# Mutating an antibody against glyoxalase I

The target is glyoxalase I from Gammaproteobacteria.

Target sequence: MKTSDPQENAVKKLLSELEVELRRQNLWESAPPSSHQLSSTEPFCVDTLSLPQWLQWIFIPRIKAIMDGGGVLPSNCEIAPYAEQVLPEVPEYTDRVQNLIEKIDTKLS

Starting heavy (H:) and light (L:) variable domains, each numbered sequentially: VH: QVQLVQSGAEVKKPGASVKLSCKASGYTFTFRSANWVRQAPGQGLEWIGRINFYTGITSYAQKFQGRATLTADESTSTAYMELSSLRSEDTAVYFCARPKREKNEPLKEYWGQGTLVTVSS VL: DIQMTQSPSSLSASVGDRVTITCRASQSFFSVVNWYQQKPGKAPKLLIYAASRLASGVPSRFSGSGSGTDFTLTISSLQPEDFATYYCQQIGNKPYTFGQGTKVEIK

Every structure and every effect on binding described here comes from computation, not experiment.

## Trial 1

H:T30D and L:S31M replace residues that graze the target's Glu89 and Pro43, respectively (unprefixed residues are always the target's). L:Y49Q replaces a framework tyrosine resting against Gln85. The takeaway is that predicted binding deteriorates. The complex cannot be modelled reliably, so the cause is unclear, and the starting design remains the parent sequence.

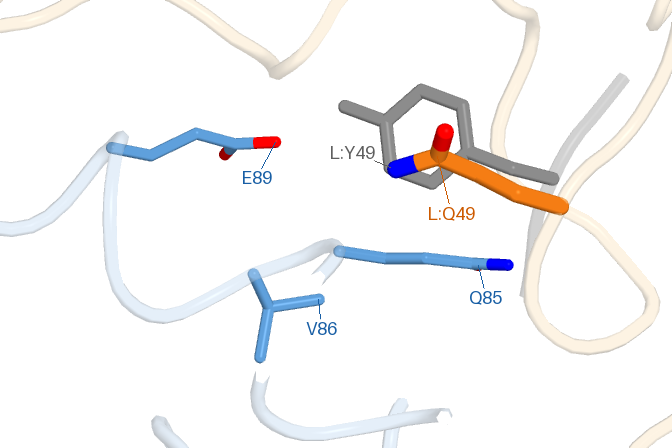
L:Y49Q beside Gln85, Val86 and Glu89, with the old side chain gray, the new one orange and target residues blue. In every panel, a dashed line is a polar contact in that particular model; a bond that most other predictions lack is treated as absent in the text.

## Trial 2

H:N52L removes a hydrogen-bond partner of Glu102, H:L107D puts a charge where leucine meets Gln85, and L:R53G removes an arginine skirting Val46, Tyr82 and Val86. The computed verdict is strongly detrimental. No dependable structure emerges, but losing a donor and adding an acid may both suit this acidic surface poorly.

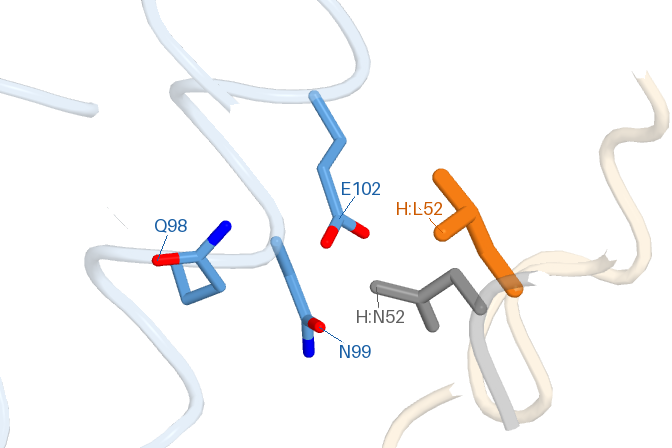
H:N52L with Gln98, Asn99 and Glu102.

## Trial 3

H:Y54F removes the hydroxyl from a tyrosine hydrogen-bonded to Asp95, H:P99F enlarges a residue against Glu84, and L:F30Y alters a ring against Pro43 and Phe44. The variant is predicted to be neither stronger nor weaker, so the parent sequence stays. H:Phe99 still meets Glu84, while the other two new rings make only glancing contact. The Asp95 hydrogen bond appears dispensable.

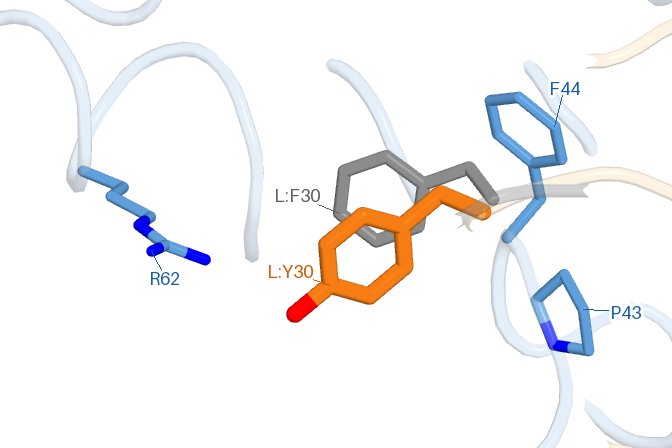
L:F30Y with Pro43, Phe44 and Arg62.

## Trial 4

H:R50K changes the arginine salt-bridged to Glu84 and Glu102. H:R101Y replaces a CDR-H3 residue lying along Gln85 through Glu89, and L:R53L replaces a peripheral arginine near Val86. Here modelled binding deteriorates sharply, with no trustworthy placement on the target. Lysine may span two carboxylates less well than arginine's broad guanidinium group, though nothing isolates that effect.

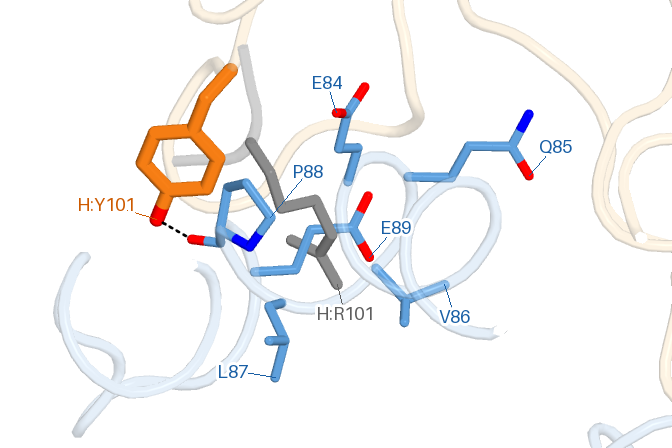
H:R101Y with the stretch from Glu84 to Glu89.

## Trial 5

L:F29M replaces a ring against Asn76. In CDR-L3, L:I91L reshapes a side chain touching Pro81 and Gln85, and L:N93S shortens one brushing Asn76 and Glu78. The predicted verdict is beneficial, and all three mutations enter the parent sequence. L:Ser93 hydrogen-bonds to Asn76, L:Leu91 keeps Pro81, and L:Met29 makes no lasting contact. The new bond may help, but the credit cannot be divided.

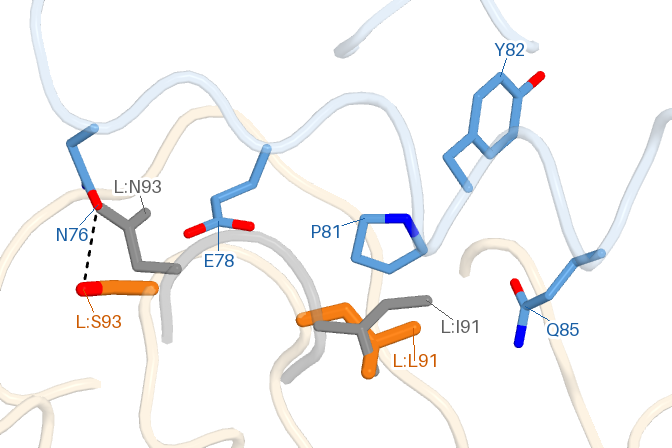
L:I91L and L:N93S with Asn76, Glu78, Pro81, Tyr82 and Gln85.

## Trial 6

H:Y54E replaces a tyrosine now lying against Asn99, L:A51N changes a residue with no regular target contact, and L:S93L gives up the hydrogen bond to Asn76. This variant is predicted to be much the stronger binder, and it becomes the parent sequence.

H:Glu54 hydrogen-bonds to Asn99, L:Asn51 grazes Val46, and L:Leu93 rests against Asn76, so a hydrogen bond there is evidently optional. Elsewhere, H:Asn104 gains contact with Pro91 and L:Tyr49 with Glu89. The gain may therefore reflect a resettling of the wider interface.

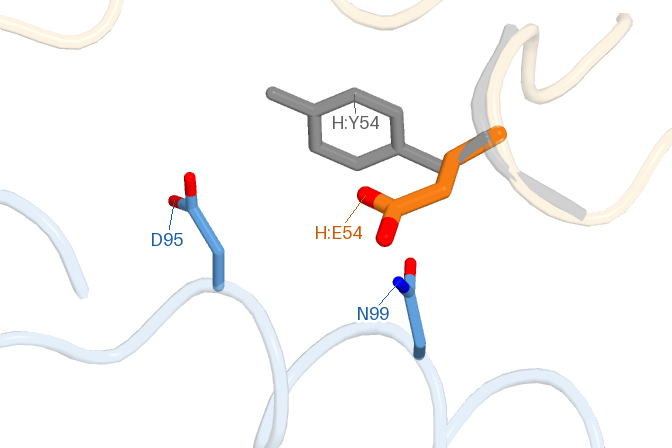
H:Y54E with Asp95 and Asn99.

## Trial 7

H:P99R replaces the proline against Glu84, L:Y49L removes a ring that touches Gln85 and now hydrogen-bonds to Glu89, and L:L91F adds bulk against Pro81. The upshot is a steep fall in predicted binding. The binder's placement is uncertain, but leucine cannot supply tyrosine's hydrogen bond, and phenylalanine may crowd Pro81.

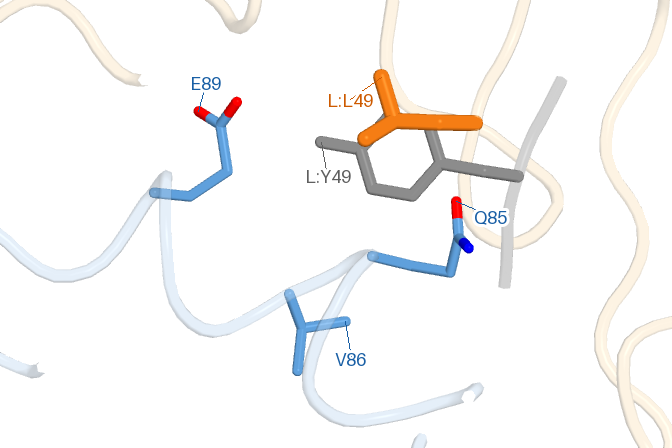
L:Y49L with Gln85, Val86 and Glu89.

## Trial 8

H:I57L alters a side chain against Glu102 and Lys103, and L:G92S changes a glycine close to Glu78. L:Y96L replaces a tyrosine that hydrogen-bonds to Glu78 and touches Pro81. The computed verdict is heavily detrimental. Both leucines keep the nonpolar contacts, and L:Ser92 and H:Ser59 gain hydrogen bonds to Glu78. These apparently fail to offset losing the tyrosine's bond, the H:Asn52 bond to Asn99 and the H:Asn104 contact with Pro91.

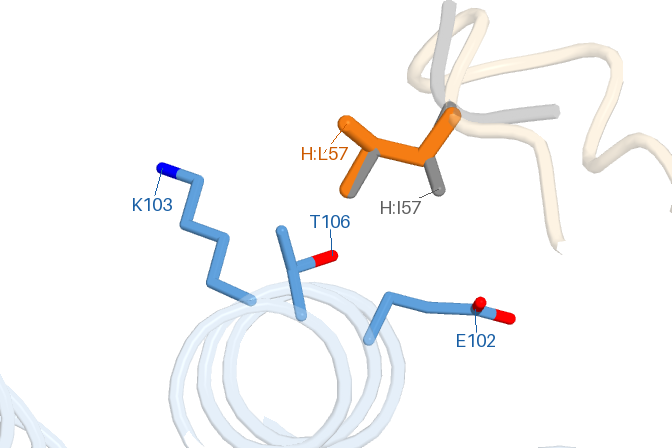
H:I57L with Glu102, Lys103 and Thr106.

## Trial 9

H:R50W removes the salt bridges to Glu84 and Glu102. L:S31N changes a residue skimming Pro43 and Phe44, and L:N51D one skimming Val46. The variant is modelled as a much weaker binder. Tryptophan merely leans on Glu102, L:Asn31 brushes Val46, and L:Asp51 loses touch. Although H:Arg32 picks up a salt bridge to Glu102, the two glutamates probably need the arginine at H:50.

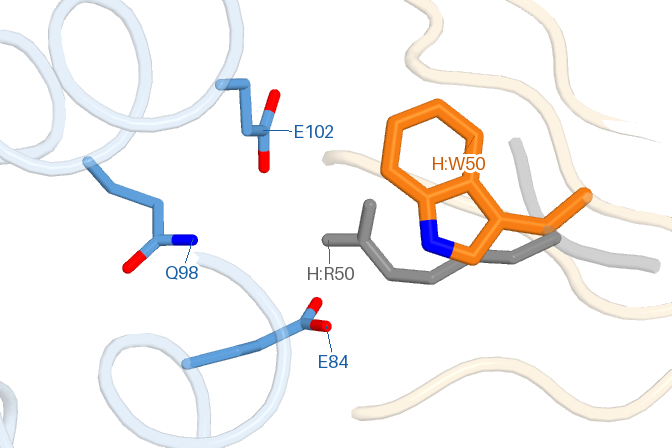
H:R50W with Glu84, Gln98 and Glu102.

## Trial 10

L:Y49I replaces the tyrosine bonded to Glu89, while L:K94P and L:Y96F remove a salt bridge and a hydrogen bond to Glu78. Predicted binding drops markedly, and no credible complex is obtained. Leaving two carboxylates without these polar partners is a plausible cause, and proline may also distort CDR-L3.

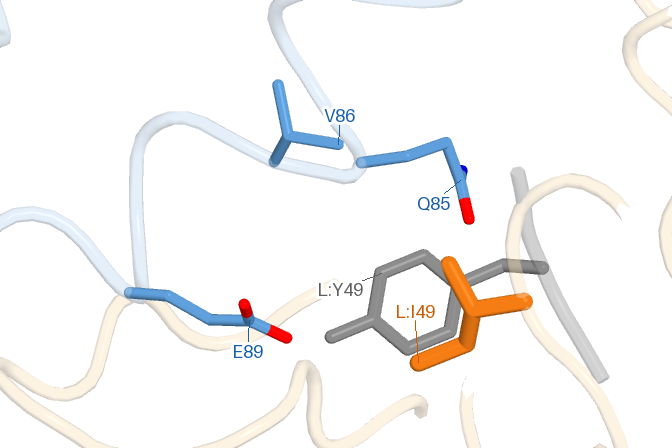
L:Y49I with Gln85, Val86 and Glu89.

## Trial 11

H:E54N changes the partner of Asn99, and H:R101I replaces an arginine now bonded to Thr94 and Asp95. H:N104G trims a residue that touches Pro91 and makes backbone hydrogen bonds with Pro88 and Val90. The computed verdict is inconsequential, and the parent sequence is retained. H:Asn54 bonds to Asp95, H:Ile101 settles against Pro88, and H:Gly104 keeps the Pro88 backbone bond, which needs no side chain. The new contacts may balance those lost.

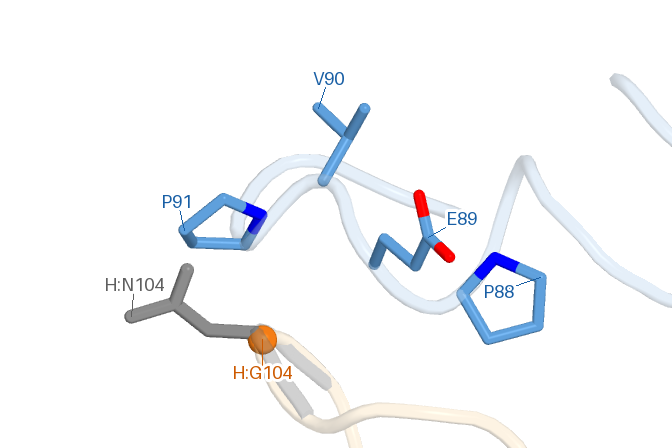
H:N104G with Pro88, Glu89, Val90 and Pro91.

## Trial 12

H:S33H replaces a serine hydrogen-bonded to Glu84, H:E102Y a glutamate grazing Pro88, and L:V32W a valine against Tyr82. The result is expected to bind far more weakly. With no reliable model the cause is open, though large rings may not fit where serine and valine already reach the target.

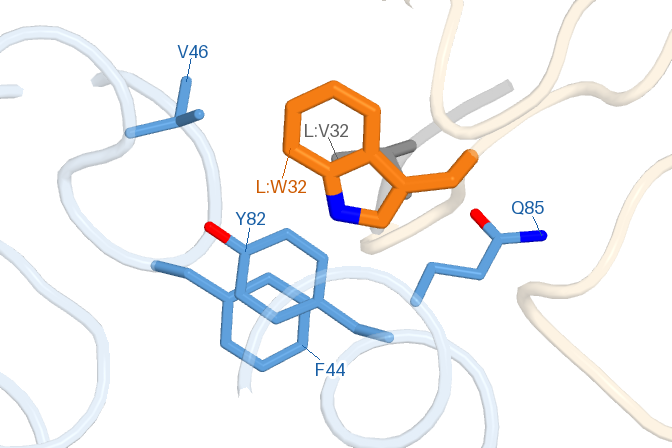
L:V32W with Phe44, Val46, Tyr82 and Gln85.

## Trial 13

H:I57M changes the residue against Glu102 and Lys103, and L:Y96I removes the hydroxyl bonded to Glu78. L:R53P replaces an arginine that now bonds to the Val46 backbone and salt-bridges Glu89. The takeaway is a large predicted loss of binding. Methionine additionally reaches Thr106, but L:Pro53 loses contact and L:Ile96 keeps only Pro81. CDR-H3 also loses links to Pro88, Pro91 and Asp95. The missing polar contacts likely outweigh the added packing.

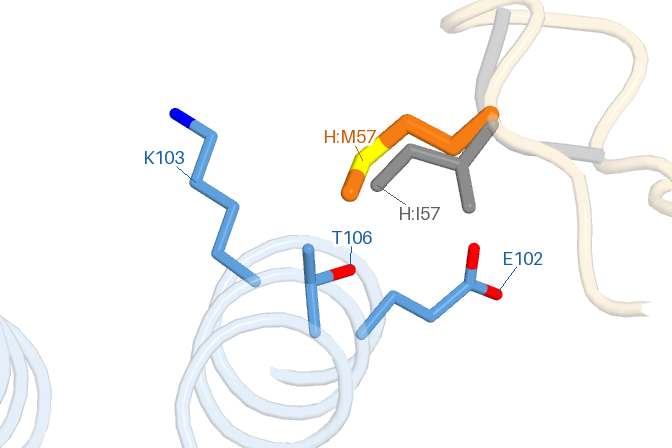
H:I57M with Glu102, Lys103 and Thr106.

## Trial 14

H:I57L again alters the contact with Glu102 and Lys103, joined by H:P99S against Glu84 and H:E105R at the fringe of Pro88 and Glu89. The modelled verdict is strongly detrimental. Leucine keeps only Glu102, serine loses Glu84, and arginine merely brushes Glu89. As in trial 8, H:Asn52 loses its bond to Asn99, hinting that the branching of H:Ile57 helps position CDR-H2.

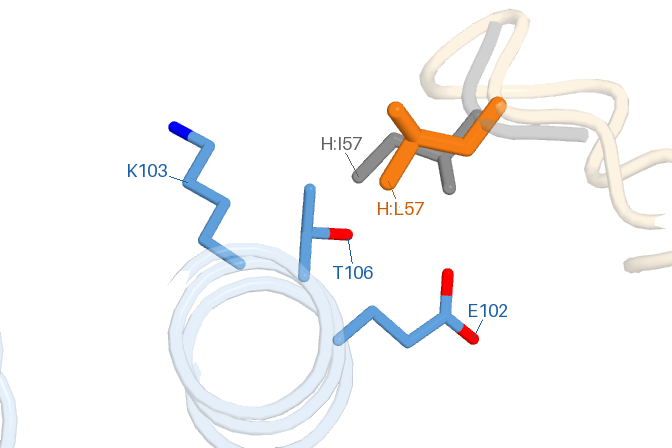
H:I57L with Glu102, Lys103 and Thr106.

## Trial 15

H:R101M removes the arginine bonded to Thr94 and Asp95, L:R53V removes the one bonded to Val46 and Glu89, and L:S31W adds bulk near Pro43 and Phe44. This variant is predicted to be far weaker and cannot be placed with confidence. Since isoleucine was tolerated at H:101 in trial 11, suspicion leans toward the light-chain mutations.

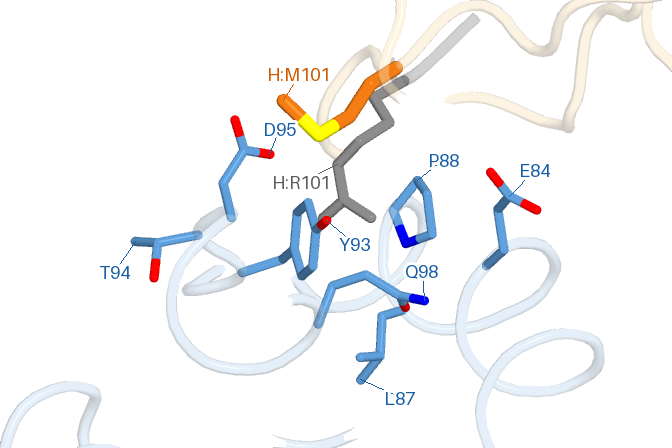
H:R101M with nearby residues including Pro88, Thr94 and Asp95.

## Trial 16

H:N52G removes hydrogen bonds to Asn99 and Glu102, L:S31P changes the serine near Pro43, and L:Y49R replaces the tyrosine against Gln85 and Glu89. Computed binding deteriorates greatly. Proline meets Pro43, and arginine bonds to Glu89 and the Gln85 backbone. However, glycine loses contact, L:Asn34 releases Gln85, and H:Asn104 loses Pro88 and Pro91. One new salt bridge apparently cannot repay such widespread losses.

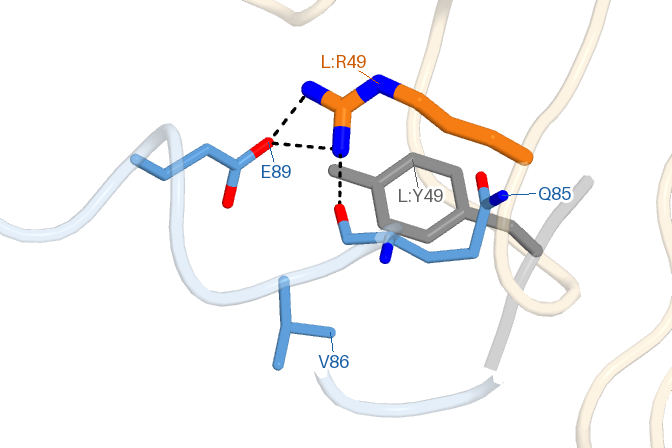
L:Y49R with Gln85, Val86 and Glu89.

## Trial 17

L:Y49F and L:R53W alter two polar partners of Glu89, and L:L91V shortens the residue against Pro81. The predicted verdict is severely detrimental. Phenylalanine keeps Gln85, tryptophan lies against Val86, and valine keeps Pro81, but neither ring engages Glu89. That loss is a likely cause, along with CDR-H3 again losing links to Pro88, Pro91 and Asp95.

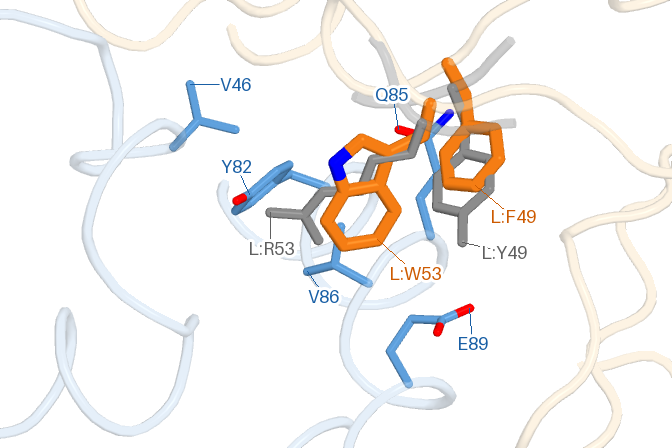
L:R53W and L:Y49F with Val46, Tyr82, Gln85, Val86 and Glu89.

## What the target wants from a binder

The best design comes from trial 6 and is predicted to bind far better than the start, with a confidently modelled interface. It carries H:Y54E, L:F29M, L:A51N, L:I91L and L:N93L.

Final sequence: VH: QVQLVQSGAEVKKPGASVKLSCKASGYTFTFRSANWVRQAPGQGLEWIGRINFETGITSYAQKFQGRATLTADESTSTAYMELSSLRSEDTAVYFCARPKREKNEPLKEYWGQGTLVTVSS VL: DIQMTQSPSSLSASVGDRVTITCRASQSMFSVVNWYQQKPGKAPKLLIYANSRLASGVPSRFSGSGSGTDFTLTISSLQPEDFATYYCQQLGLKPYTFGQGTKVEIK

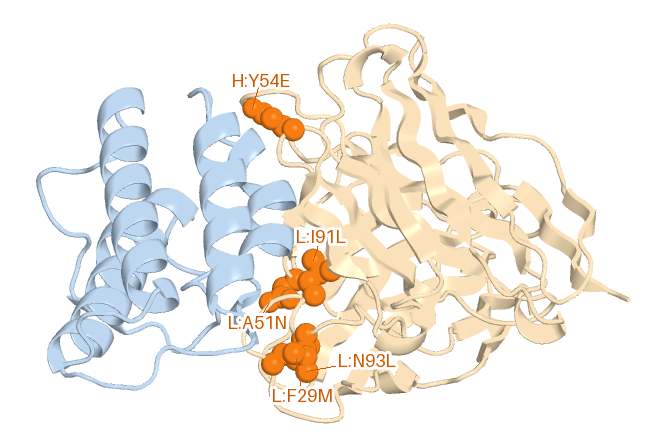
The final complex, with the target pale blue, the binder pale orange and side chains that differ from the start as orange spheres.

Because mutations came in groups, single-position preferences are inferences. Above all, the predictions favor charged or hydrogen-bonding partners for the target's glutamates. H:Arg50 bridges Glu84 and Glu102, supported by H:Ser33 and H:Asn52. L:Tyr49 and L:Arg53 hold Glu89, while L:Lys94 and L:Tyr96 hold Glu78.

Around these, the predictions favor moderately sized nonpolar side chains: L:Leu91 against Pro81, L:Val32 against Tyr82, L:Leu93 against Asn76 and H:Ile57 against Glu102 and Lys103. H:54, H:101 and H:104 accept some variation, at least together, with a polar residue at H:54 and the backbone bond from H:104 to Pro88 preserved.

The models argue against trading the glutamates' partners for hydrophobic side chains, putting large rings at H:33 or L:32, and adding a contact at the expense of the surrounding hydrogen bonds.